Designing a minibinder against a DUF317 domain protein

The starting design is a 65-residue minibinder whose three helices gather around a short helix and neighbouring loops of its target, a DUF317 domain-containing protein from Actinomadura bangladeshensis. All structures and binding effects here are model predictions, not experimental findings.

Target sequence: MQADRTWVVPQGDPAAVMDAVLRTLAALNWKDVTRQGWTVHARTGSRLAFRLWGAYLAPGRRRFPVRTTVSVASSPSGPAVTMSVAGDEGWYAVRLPIVDRLLAEAATTLHTALENATIHTANDTGY

Starting binder sequence: SEELIAEISEYQQRLAKYKGGFIKINYYNFMQFVNDPDEEIDEDELKELLEEMKAAVKKAKAAAQ

In silico complex, binder last:
């Protein structure tokens, strides 16, 4: 399962947008953050904790393992940000509908935070 | 360590007494993960999870009285 989002930061600076991405990931406690040019990879949650507690107990749901890839590219309307979010649970004995919901919630949370942070880079240009 | 994993599994089974039968799926998925040679197991995280599991059992037992 994978969730994708794309948005544009009008009048944004690509370097400032990337910095906002990195700051947002840090603020949300994403781990193993690596950058390769204009692409950032990161992870959150814990496979171990999720396997132990499961999807039906809060300690497991809070630690649902997710990986993300965020890329910044040029576009005629300003930097375009592409966010991809996928489950990072690895092998799992049962496919559960609640996991799809957990992924969608994680994607919405990250998307909202990233969009707000990256849009604010344009607002800081003196307006 | 095998002893720490066995202890965690024991408390997981105790928790199932109070939380219901879906815990069998958790046991299977947990054991598959810790026995996977490709997965790195963080011993400090295992110790934290054990203490968390102990606390969960204590709370569930107290609530059941």
């Amino acid at each position: 399962m994978q969730a994708d989002r794309t948005w544009v930061v009008p009048q944004g600076d690509p370097a400032a947008v990337m910095d906002a991405v990195l700051r947002t990931l840090a603020a949300l406690n994403w781990k193993d953050v690596t950058r390769q040019g204009w692409t950032v990879h990161a992870r959150t949650g814990s496979r171990l904790a999720f396997r132990l507690w499961g999807a039906y107990l809060a300690p497991g749901r809070r630690r649902f393992p997710v990986r993300t890839t965020v890329s910044v590219a040029s576009s005629p309307s300003g930097p375009a940000v592409t966010m991809s979010v996928a489950g990072d649970e690895g092998w799992y004995a049962v496919r559960l509908p609640i996991v799809d919901r957990l992924l969608a919630e994680a994607a919405t949370t990250l998307h909202t935070a990233l969009e707000n942070a990256t849009i604010h880079t344009a607002n800081d240009t003196g307006y | 360590s095998e002893e720490l994993i066995a202890e965690i599994s024991e408390y997981q089974q105790r928790l199932a007494k109070y939380k219901g039968g879906f815990i069998k799926i958790n046991y299977y998925n947990f054991m598959q993960f810790v026995n996977d040679p490709d997965e790195e197991i963080d011993e400090d995280e295992l110790k934290e999870l054990l203490e968390e599991m102990k606390a969960a059992v204590k709370k569930a037992k107290a609530a059941a009285q």

The target helix presents Leu48, Leu52 and Trp53 to the binder's nonpolar side chains. Binder helix 2 also reaches the target loop at Trp91 to Val94, while binder Glu39 and Glu52 form salt bridges with target Arg47 and Arg63. Below, mutated residues are always the binder's, and the partners they touch are the target's.

Round 1 changes glutamine 12 to asparagine, asparagine 29 to serine and alanine 56 to isoleucine. Gln12 hydrogen-bonds to the Leu52 backbone, Asn29 touches Arg51, Tyr92 and Ala93, and Ala56 rests on Trp53. On this prediction, the mutations would weaken binding. Ile56 still meets Trp53, but Asn12 loses steady contact and Ser29 only grazes Arg51, so the shorter side chains probably lack reach.

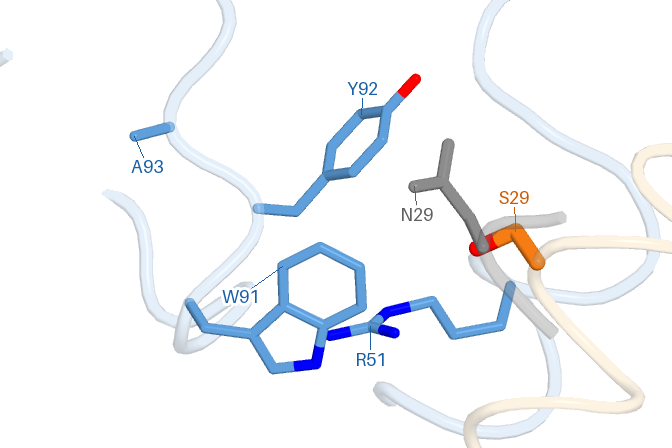
Asparagine 29 to serine, with the old side chain gray, the new one orange, and target Arg51, Trp91, Tyr92 and Ala93 blue. Here and below, any dashes link polar atoms that lie close in one sampled model; the text counts only contacts that most of the models share.

Round 2 changes asparagine 29 to methionine, glutamate 39 to tryptophan and leucine 46 to glutamate. These positions touch the Arg51 region, Arg47 and Leu48, respectively. The variant's predicted affinity is far below that of the starting design, still the running best. No reliable placement emerges; losing a salt bridge and putting charge against Leu48 could both contribute.

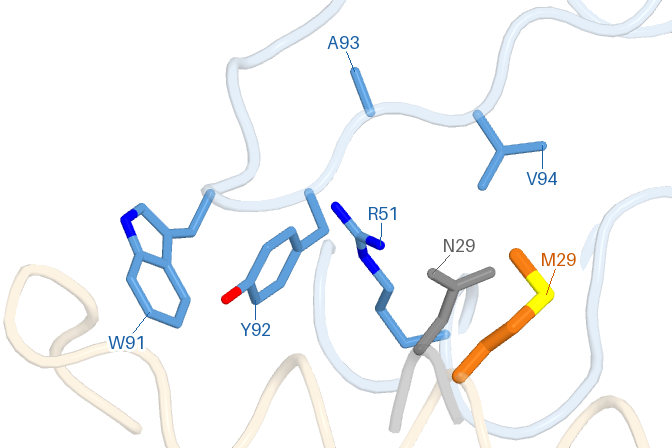
Asparagine 29 to methionine, with target Arg51 and Trp91 to Val94.

Round 3 changes glutamine 12 to tyrosine, arginine 14 to glutamate and phenylalanine 22 to tyrosine. Gln12 bonds to Leu52, Arg14 has no steady partner, and Phe22 lies against Tyr56. Introducing these mutations lowers predicted affinity. The binding arrangement is uncertain, though a rigid ring may substitute poorly for Gln12's flexible amide.

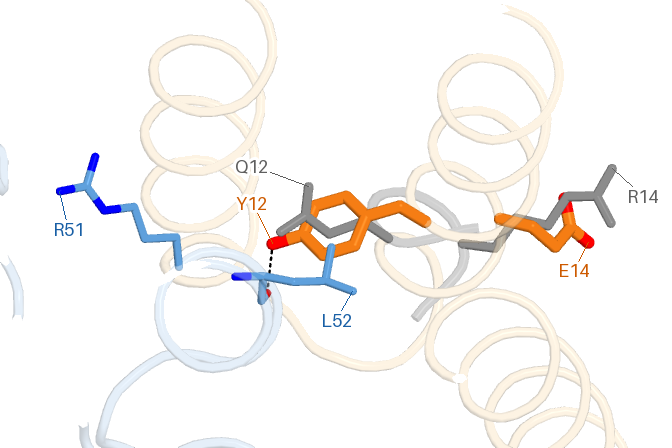
Glutamine 12 to tyrosine and arginine 14 to glutamate, with target Arg51 and Leu52.

Round 4 changes isoleucine 23 to methionine in helix 2, where Ile23 only brushes Leu57. This binder is predicted to outperform the running best, and replaces it. Met23 settles against Leu57, suggesting that its longer, unbranched side chain closes a gap to this nonpolar loop residue.

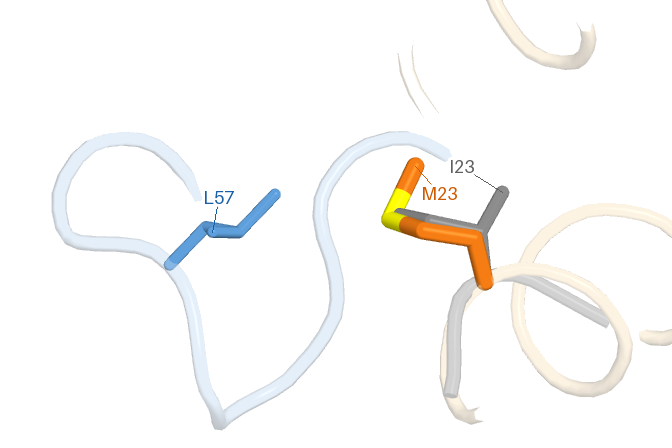
Isoleucine 23 to methionine, with target Leu57.

Round 5 changes leucine 15 to isoleucine in helix 1. In the running best, Leu15 lightly touches Trp53 and Leu57. For predicted binding, the mutation is detrimental. Ile15 packs against Trp53, but binder Phe22 loses contact with Leu57. Branching nearer the backbone may disturb neighbouring side chains.

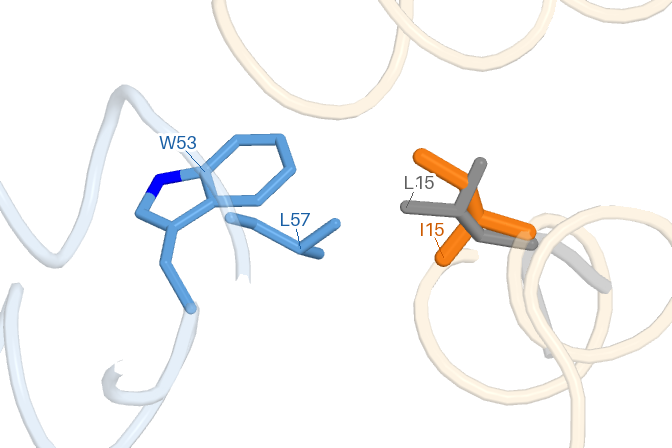
Leucine 15 to isoleucine, with target Trp53 and Leu57.

Round 6 changes phenylalanine 33 to methionine, leucine 46 to isoleucine and methionine 53 to leucine. Phe33 covers Arg47, Leu48 and Arg51, Leu46 touches Leu48, and Met53 spans Leu52 and Trp53. The expected effect on affinity is unfavourable. Met33 and Ile46 keep their partners, but binder Leu53, Ile8 and Phe30 all lose target Leu52, which probably leaves it less well buried.

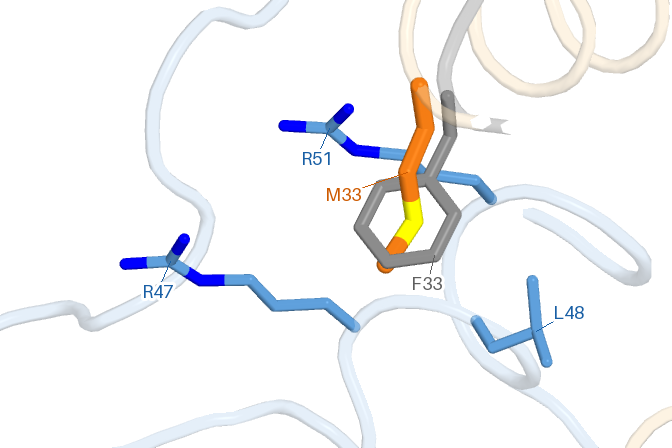
Phenylalanine 33 to methionine, with target Arg47, Leu48 and Arg51.

Round 7 changes asparagine 29 to glutamine, phenylalanine 30 to tyrosine and phenylalanine 33 to leucine, all in helix 2. Asn29 lies against Arg51 and Tyr92, Phe30 against Leu48 and Leu52, and Phe33 against Arg47, Leu48 and Arg51. On this prediction, binding would be stronger, and the variant becomes the running best. All three positions keep their partners, while binder Leu15 and Lys19 gain packing against target Trp53 and Leu57. The binder may seat better overall, but no single mutation can take the credit.

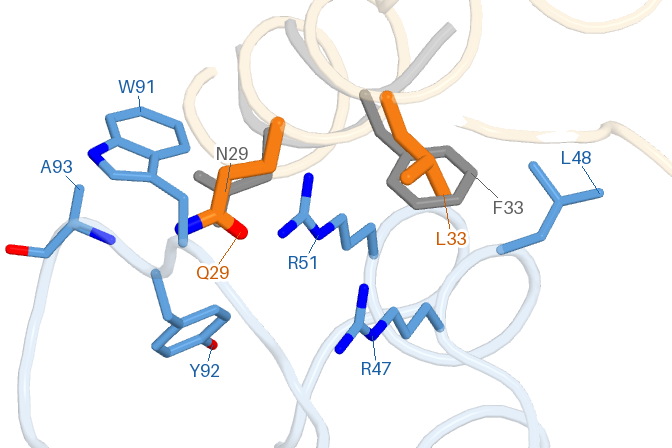
Asparagine 29 to glutamine and phenylalanine 33 to leucine, with target Arg47, Leu48, Arg51 and Trp91 to Ala93.

Round 8 changes phenylalanine 22 to tyrosine, glutamate 45 to isoleucine and alanine 56 to histidine. Phe22 now lacks a steady partner, Glu45 hydrogen-bonds to Ser46 and touches Leu48, and Ala56 meets Trp53. Computed affinity is much lower than the running best's, and the model cannot place the binder with confidence. Isoleucine cannot supply glutamate's hydrogen bond, and histidine may crowd Trp53.

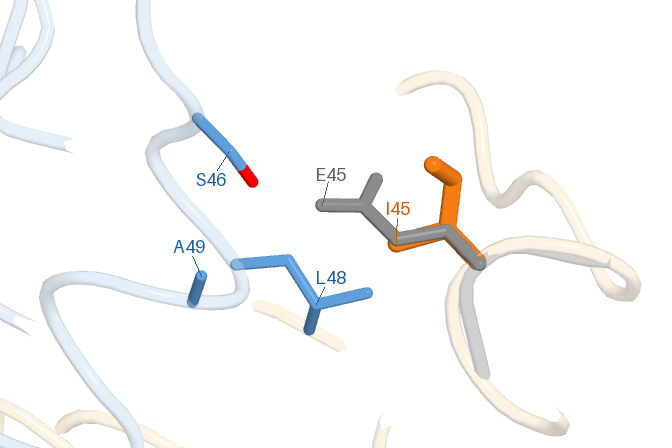
Glutamate 45 to isoleucine, overlaid on the earlier design's pose, with target Ser46, Leu48 and Ala49.

Round 9 changes leucine 33 to alanine, glutamate 39 to aspartate and glutamate 52 to arginine. Leu33 covers Arg47, Leu48 and Arg51, Glu39 pairs with Arg47, and Glu52 pairs with Arg63 and hydrogen-bonds to Trp53. Introducing these mutations sharply lowers predicted affinity, leaving no dependable pose. Alanine removes nonpolar surface, aspartate has less reach, and the new arginine would probably repel Arg63.

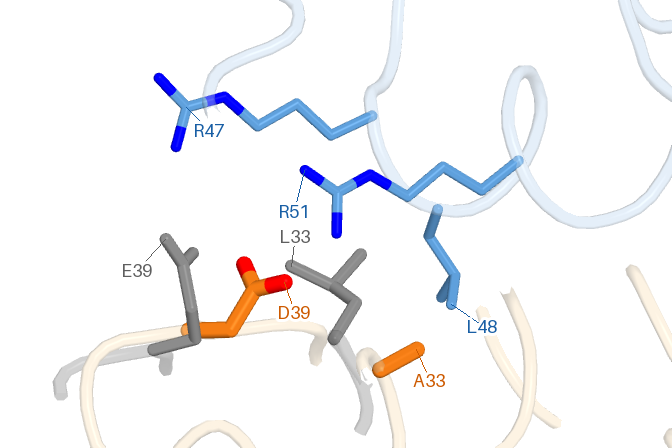
Glutamate 39 to aspartate and leucine 33 to alanine, overlaid on the earlier design's pose, with target Arg47, Leu48 and Arg51.

Round 10 changes tyrosine 28 to tryptophan in helix 2, where Tyr28 leans on Trp91. This binder is expected to underperform the running best. Trp28 loses Trp91 and merely skims Ala93, so the larger ring seemingly cannot take up the same position.

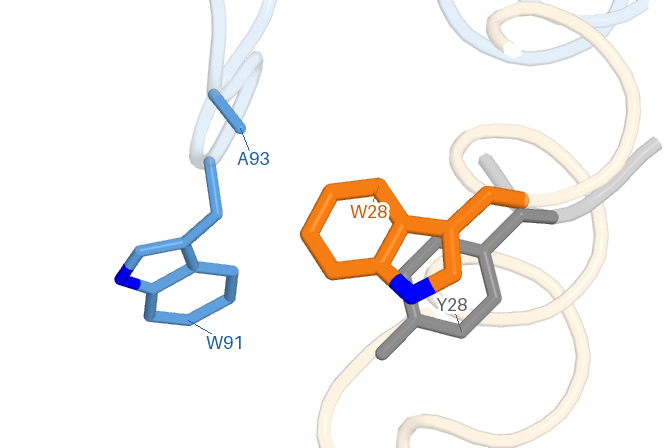
Tyrosine 28 to tryptophan, with target Trp91 and Ala93.

Round 11 changes glutamine 32 to glutamate, glutamate 45 to tryptophan and leucine 49 to tyrosine. Gln32 hydrogen-bonds to Arg51 and touches Trp91, Glu45 bonds to Ser46, and Leu49 nestles among Leu48, Ala49 and Leu52. For predicted binding, the combination is highly detrimental. The complex is left uncertain, perhaps because two large rings overfill the space between binder helix 3 and the target helix.

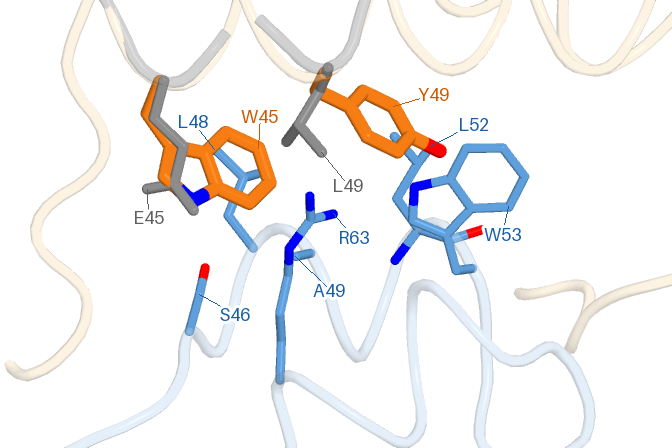
Glutamate 45 to tryptophan and leucine 49 to tyrosine, overlaid on the earlier design's pose, with target Ser46, Leu48, Ala49 and Leu52.

Round 12 changes phenylalanine 22 to leucine, isoleucine 25 to methionine and glutamate 48 to serine. Ile25 grazes Ala93 and Val94, and the other two have no steady partners. The expected effect on affinity is beneficial, making this the running best. Leu22 packs against Tyr56 and Leu57, binder Met23 regains Leu57, and binder Asn26 gains a hydrogen bond to the Leu52 backbone. A better fit against the Tyr56 loop is plausible, though Met25 and Ser48, which make no lasting target contact, could help indirectly.

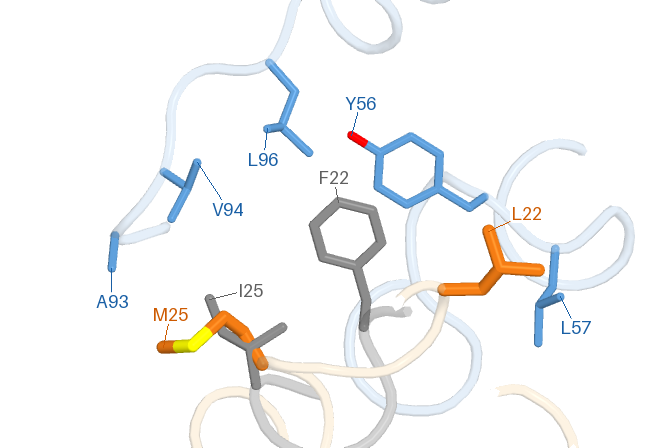
Phenylalanine 22 to leucine and isoleucine 25 to methionine, with target Tyr56, Leu57, Ala93 and Val94.

Round 13 changes methionine 23 to valine, tyrosine 30 to serine and glutamate 52 to glutamine. Met23 touches Leu57, Tyr30 covers Leu48 and Leu52, and Glu52 meets Trp53 and Arg63. On this prediction, binding would be far weaker. No convincing arrangement is found, probably because the mutations remove both nonpolar bulk and the charge facing Arg63.

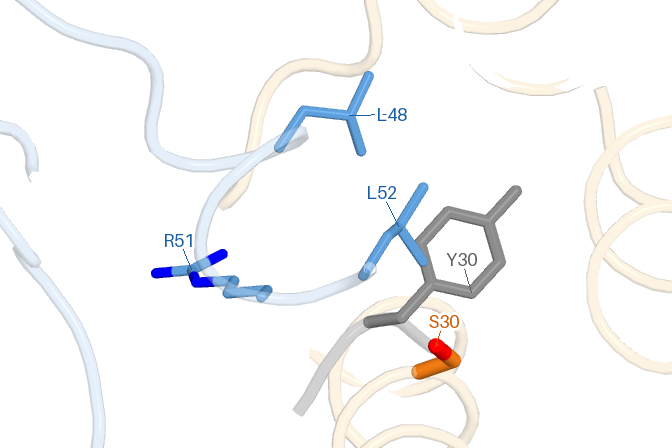
Tyrosine 30 to serine, with target Leu48, Arg51 and Leu52.

Round 14 changes tyrosine 27 to lysine, tyrosine 30 to phenylalanine and lysine 58 to alanine. Only Tyr30 steadily touches the target, at Leu48 and Leu52. The variant's modelled affinity is far below the running best's, and its placement is unreliable. The contacts do not explain so large a drop; the binder's own fold may be affected.

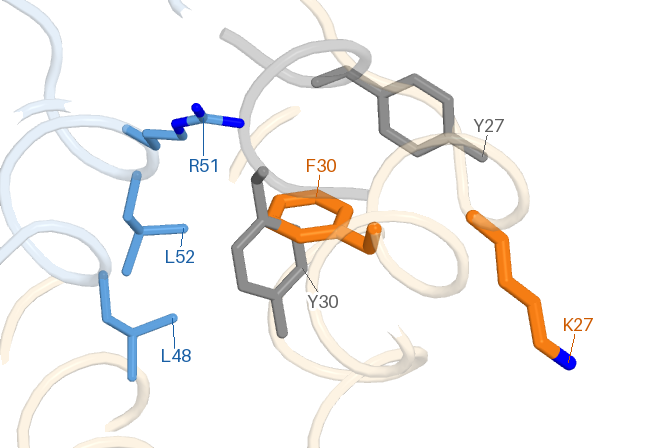
Tyrosine 30 to phenylalanine and tyrosine 27 to lysine, overlaid on the earlier design's pose, with target Leu48, Arg51 and Leu52.

Round 15 changes lysine 19 to arginine, glutamine 29 to leucine and glutamine 32 to isoleucine. Lys19 lies against Leu57, and both glutamines hydrogen-bond with Arg51, Gln29 also touching Tyr92 and Gln32 touching Trp91. Introducing these mutations greatly lowers predicted affinity. The model settles on no clear pose, which may reflect a need for polar side chains around Arg51.

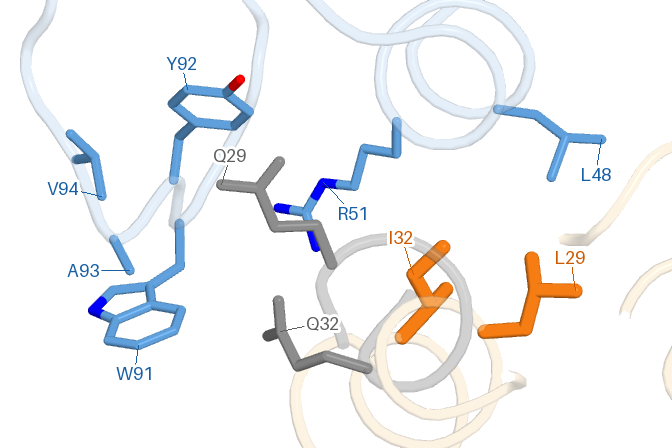
Glutamine 29 to leucine and glutamine 32 to isoleucine, overlaid on the earlier design's pose, with target Arg51, Trp91 and Tyr92.

Round 16 changes isoleucine 8 to methionine, leucine 15 to serine and glutamate 52 to aspartate. Ile8 touches Leu52, Leu15 touches Trp53, and Glu52 bridges to Arg63 while resting on Trp53. This binder is predicted to fall far short of the running best, with its position in doubt. Serine probably uncovers Trp53, and aspartate may be too short for Arg63.

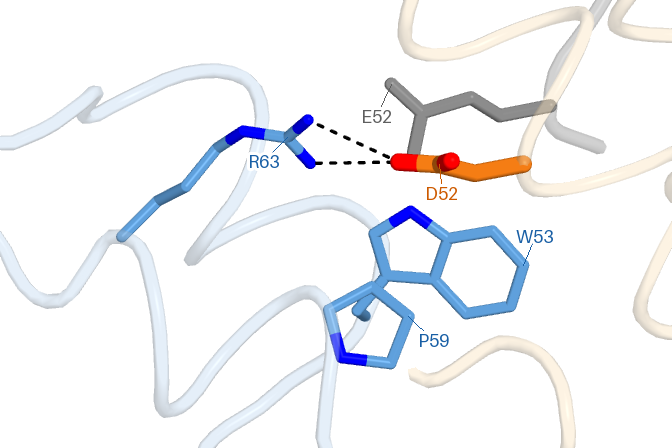
Glutamate 52 to aspartate, with target Trp53, Pro59 and Arg63.

Round 17 changes isoleucine 8 to leucine, glutamine 29 to phenylalanine and leucine 49 to methionine. Ile8 touches Leu52, Gln29 meets Arg51 and Tyr92, and Leu49 contacts Leu48, Ala49 and Leu52. For modelled binding, the set is detrimental. All these contacts survive and Phe29 adds Val94, so the contacts leave the decline unexplained.

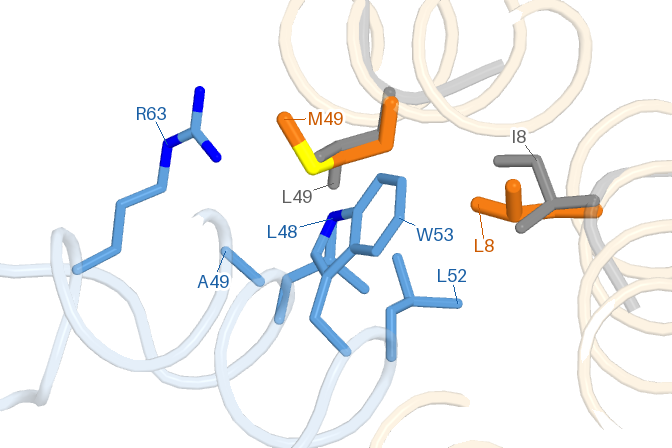
Leucine 49 to methionine and isoleucine 8 to leucine, with target Leu48, Ala49, Leu52 and Trp53.

Round 18 changes glutamine 12 to methionine, arginine 14 to glutamate and tyrosine 30 to phenylalanine. Gln12 bonds to the Leu52 backbone, Arg14 has no steady partner, and Tyr30 covers Leu48 and Leu52. The expected effect on affinity is negative. Met12 keeps the packing but not the hydrogen bond, Phe30 trades Leu48 for Arg51, and binder Lys19 and Leu22 leave Leu57. These losses apparently outweigh new contacts elsewhere.

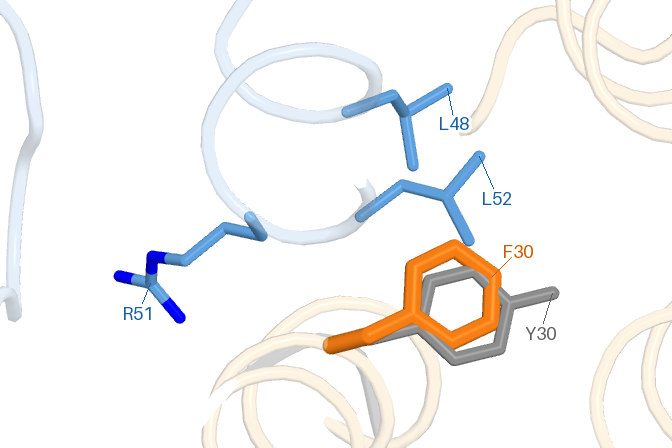
Tyrosine 30 to phenylalanine, with target Leu48, Arg51 and Leu52.

Round 19 changes glutamine 32 to asparagine, leucine 33 to proline and glutamate 39 to serine. Gln32 meets Arg51 and Trp91, Leu33 covers Arg47, Leu48 and Arg51, and Glu39 pairs with Arg47. On this prediction, binding would be much weaker. The binder shifts, Asn32 loses steady contact, Pro33 retains only Leu48, and Ser39 gives up the salt bridge. Proline probably also distorts helix 2, and new salt bridges elsewhere do not compensate.

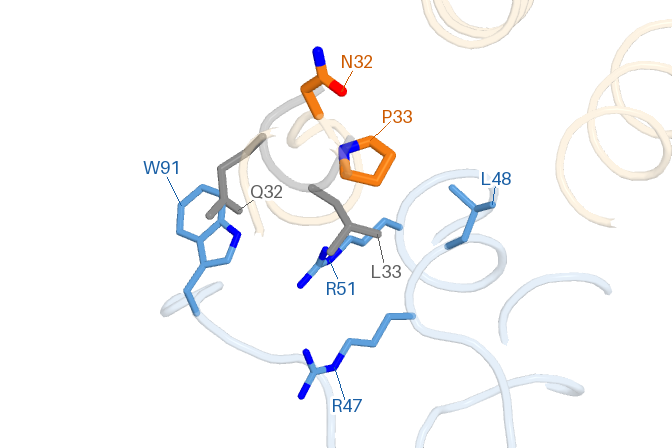
Leucine 33 to proline and glutamine 32 to asparagine, with target Arg47, Leu48, Arg51 and Trp91.

The best design overall comes from round 12 and also carries the mutations of rounds 4 and 7. Its interface is modelled with confidence, and it is predicted to bind far better than the starting design.

Final binder sequence: SEELIAEISEYQQRLAKYKGGLMKMNYYQYMQLVNDPDEEIDEDELKSLLEEMKAAVKKAKAAAQ

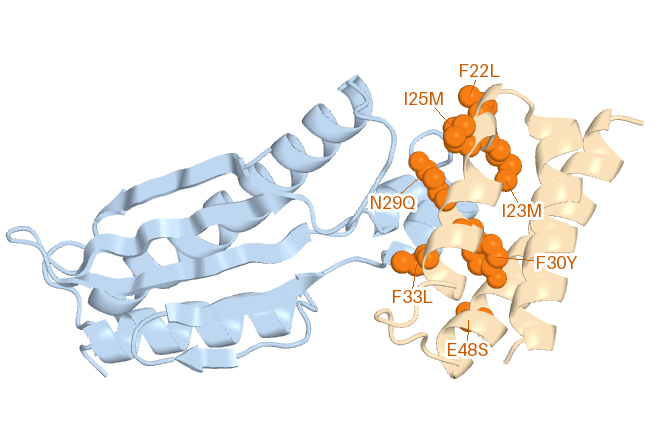
The final complex, with the target pale blue, the binder pale orange, and side chains that differ from the start as orange spheres.

The predictions favour close nonpolar cover of target Leu48, Leu52 and Trp53, supplied by binder Ile8, Leu15, Tyr30, Leu33, Leu46, Leu49, Met53 and a small Ala56. They also favour extending that cover to the target's Tyr56 and Leu57 with medium-sized nonpolar residues, binder Leu22 and Met23. Met23 is the only gain isolated by a single mutation.

Around this core, the favoured binder has amides at Gln12 and Asn26 for the target backbone, glutamines at 29 and 32 beside target Arg51, and glutamates at 39, 45 and 52 for target Arg47, Ser46 and Arg63. The predictions argue against isoleucine at binder position 15 and tryptophan at 28. Less certainly, since these mutations come in groups, they also argue against shortening the glutamines, replacing those glutamates, adding bulky rings to the contact face of helix 3, or putting proline in helix 2.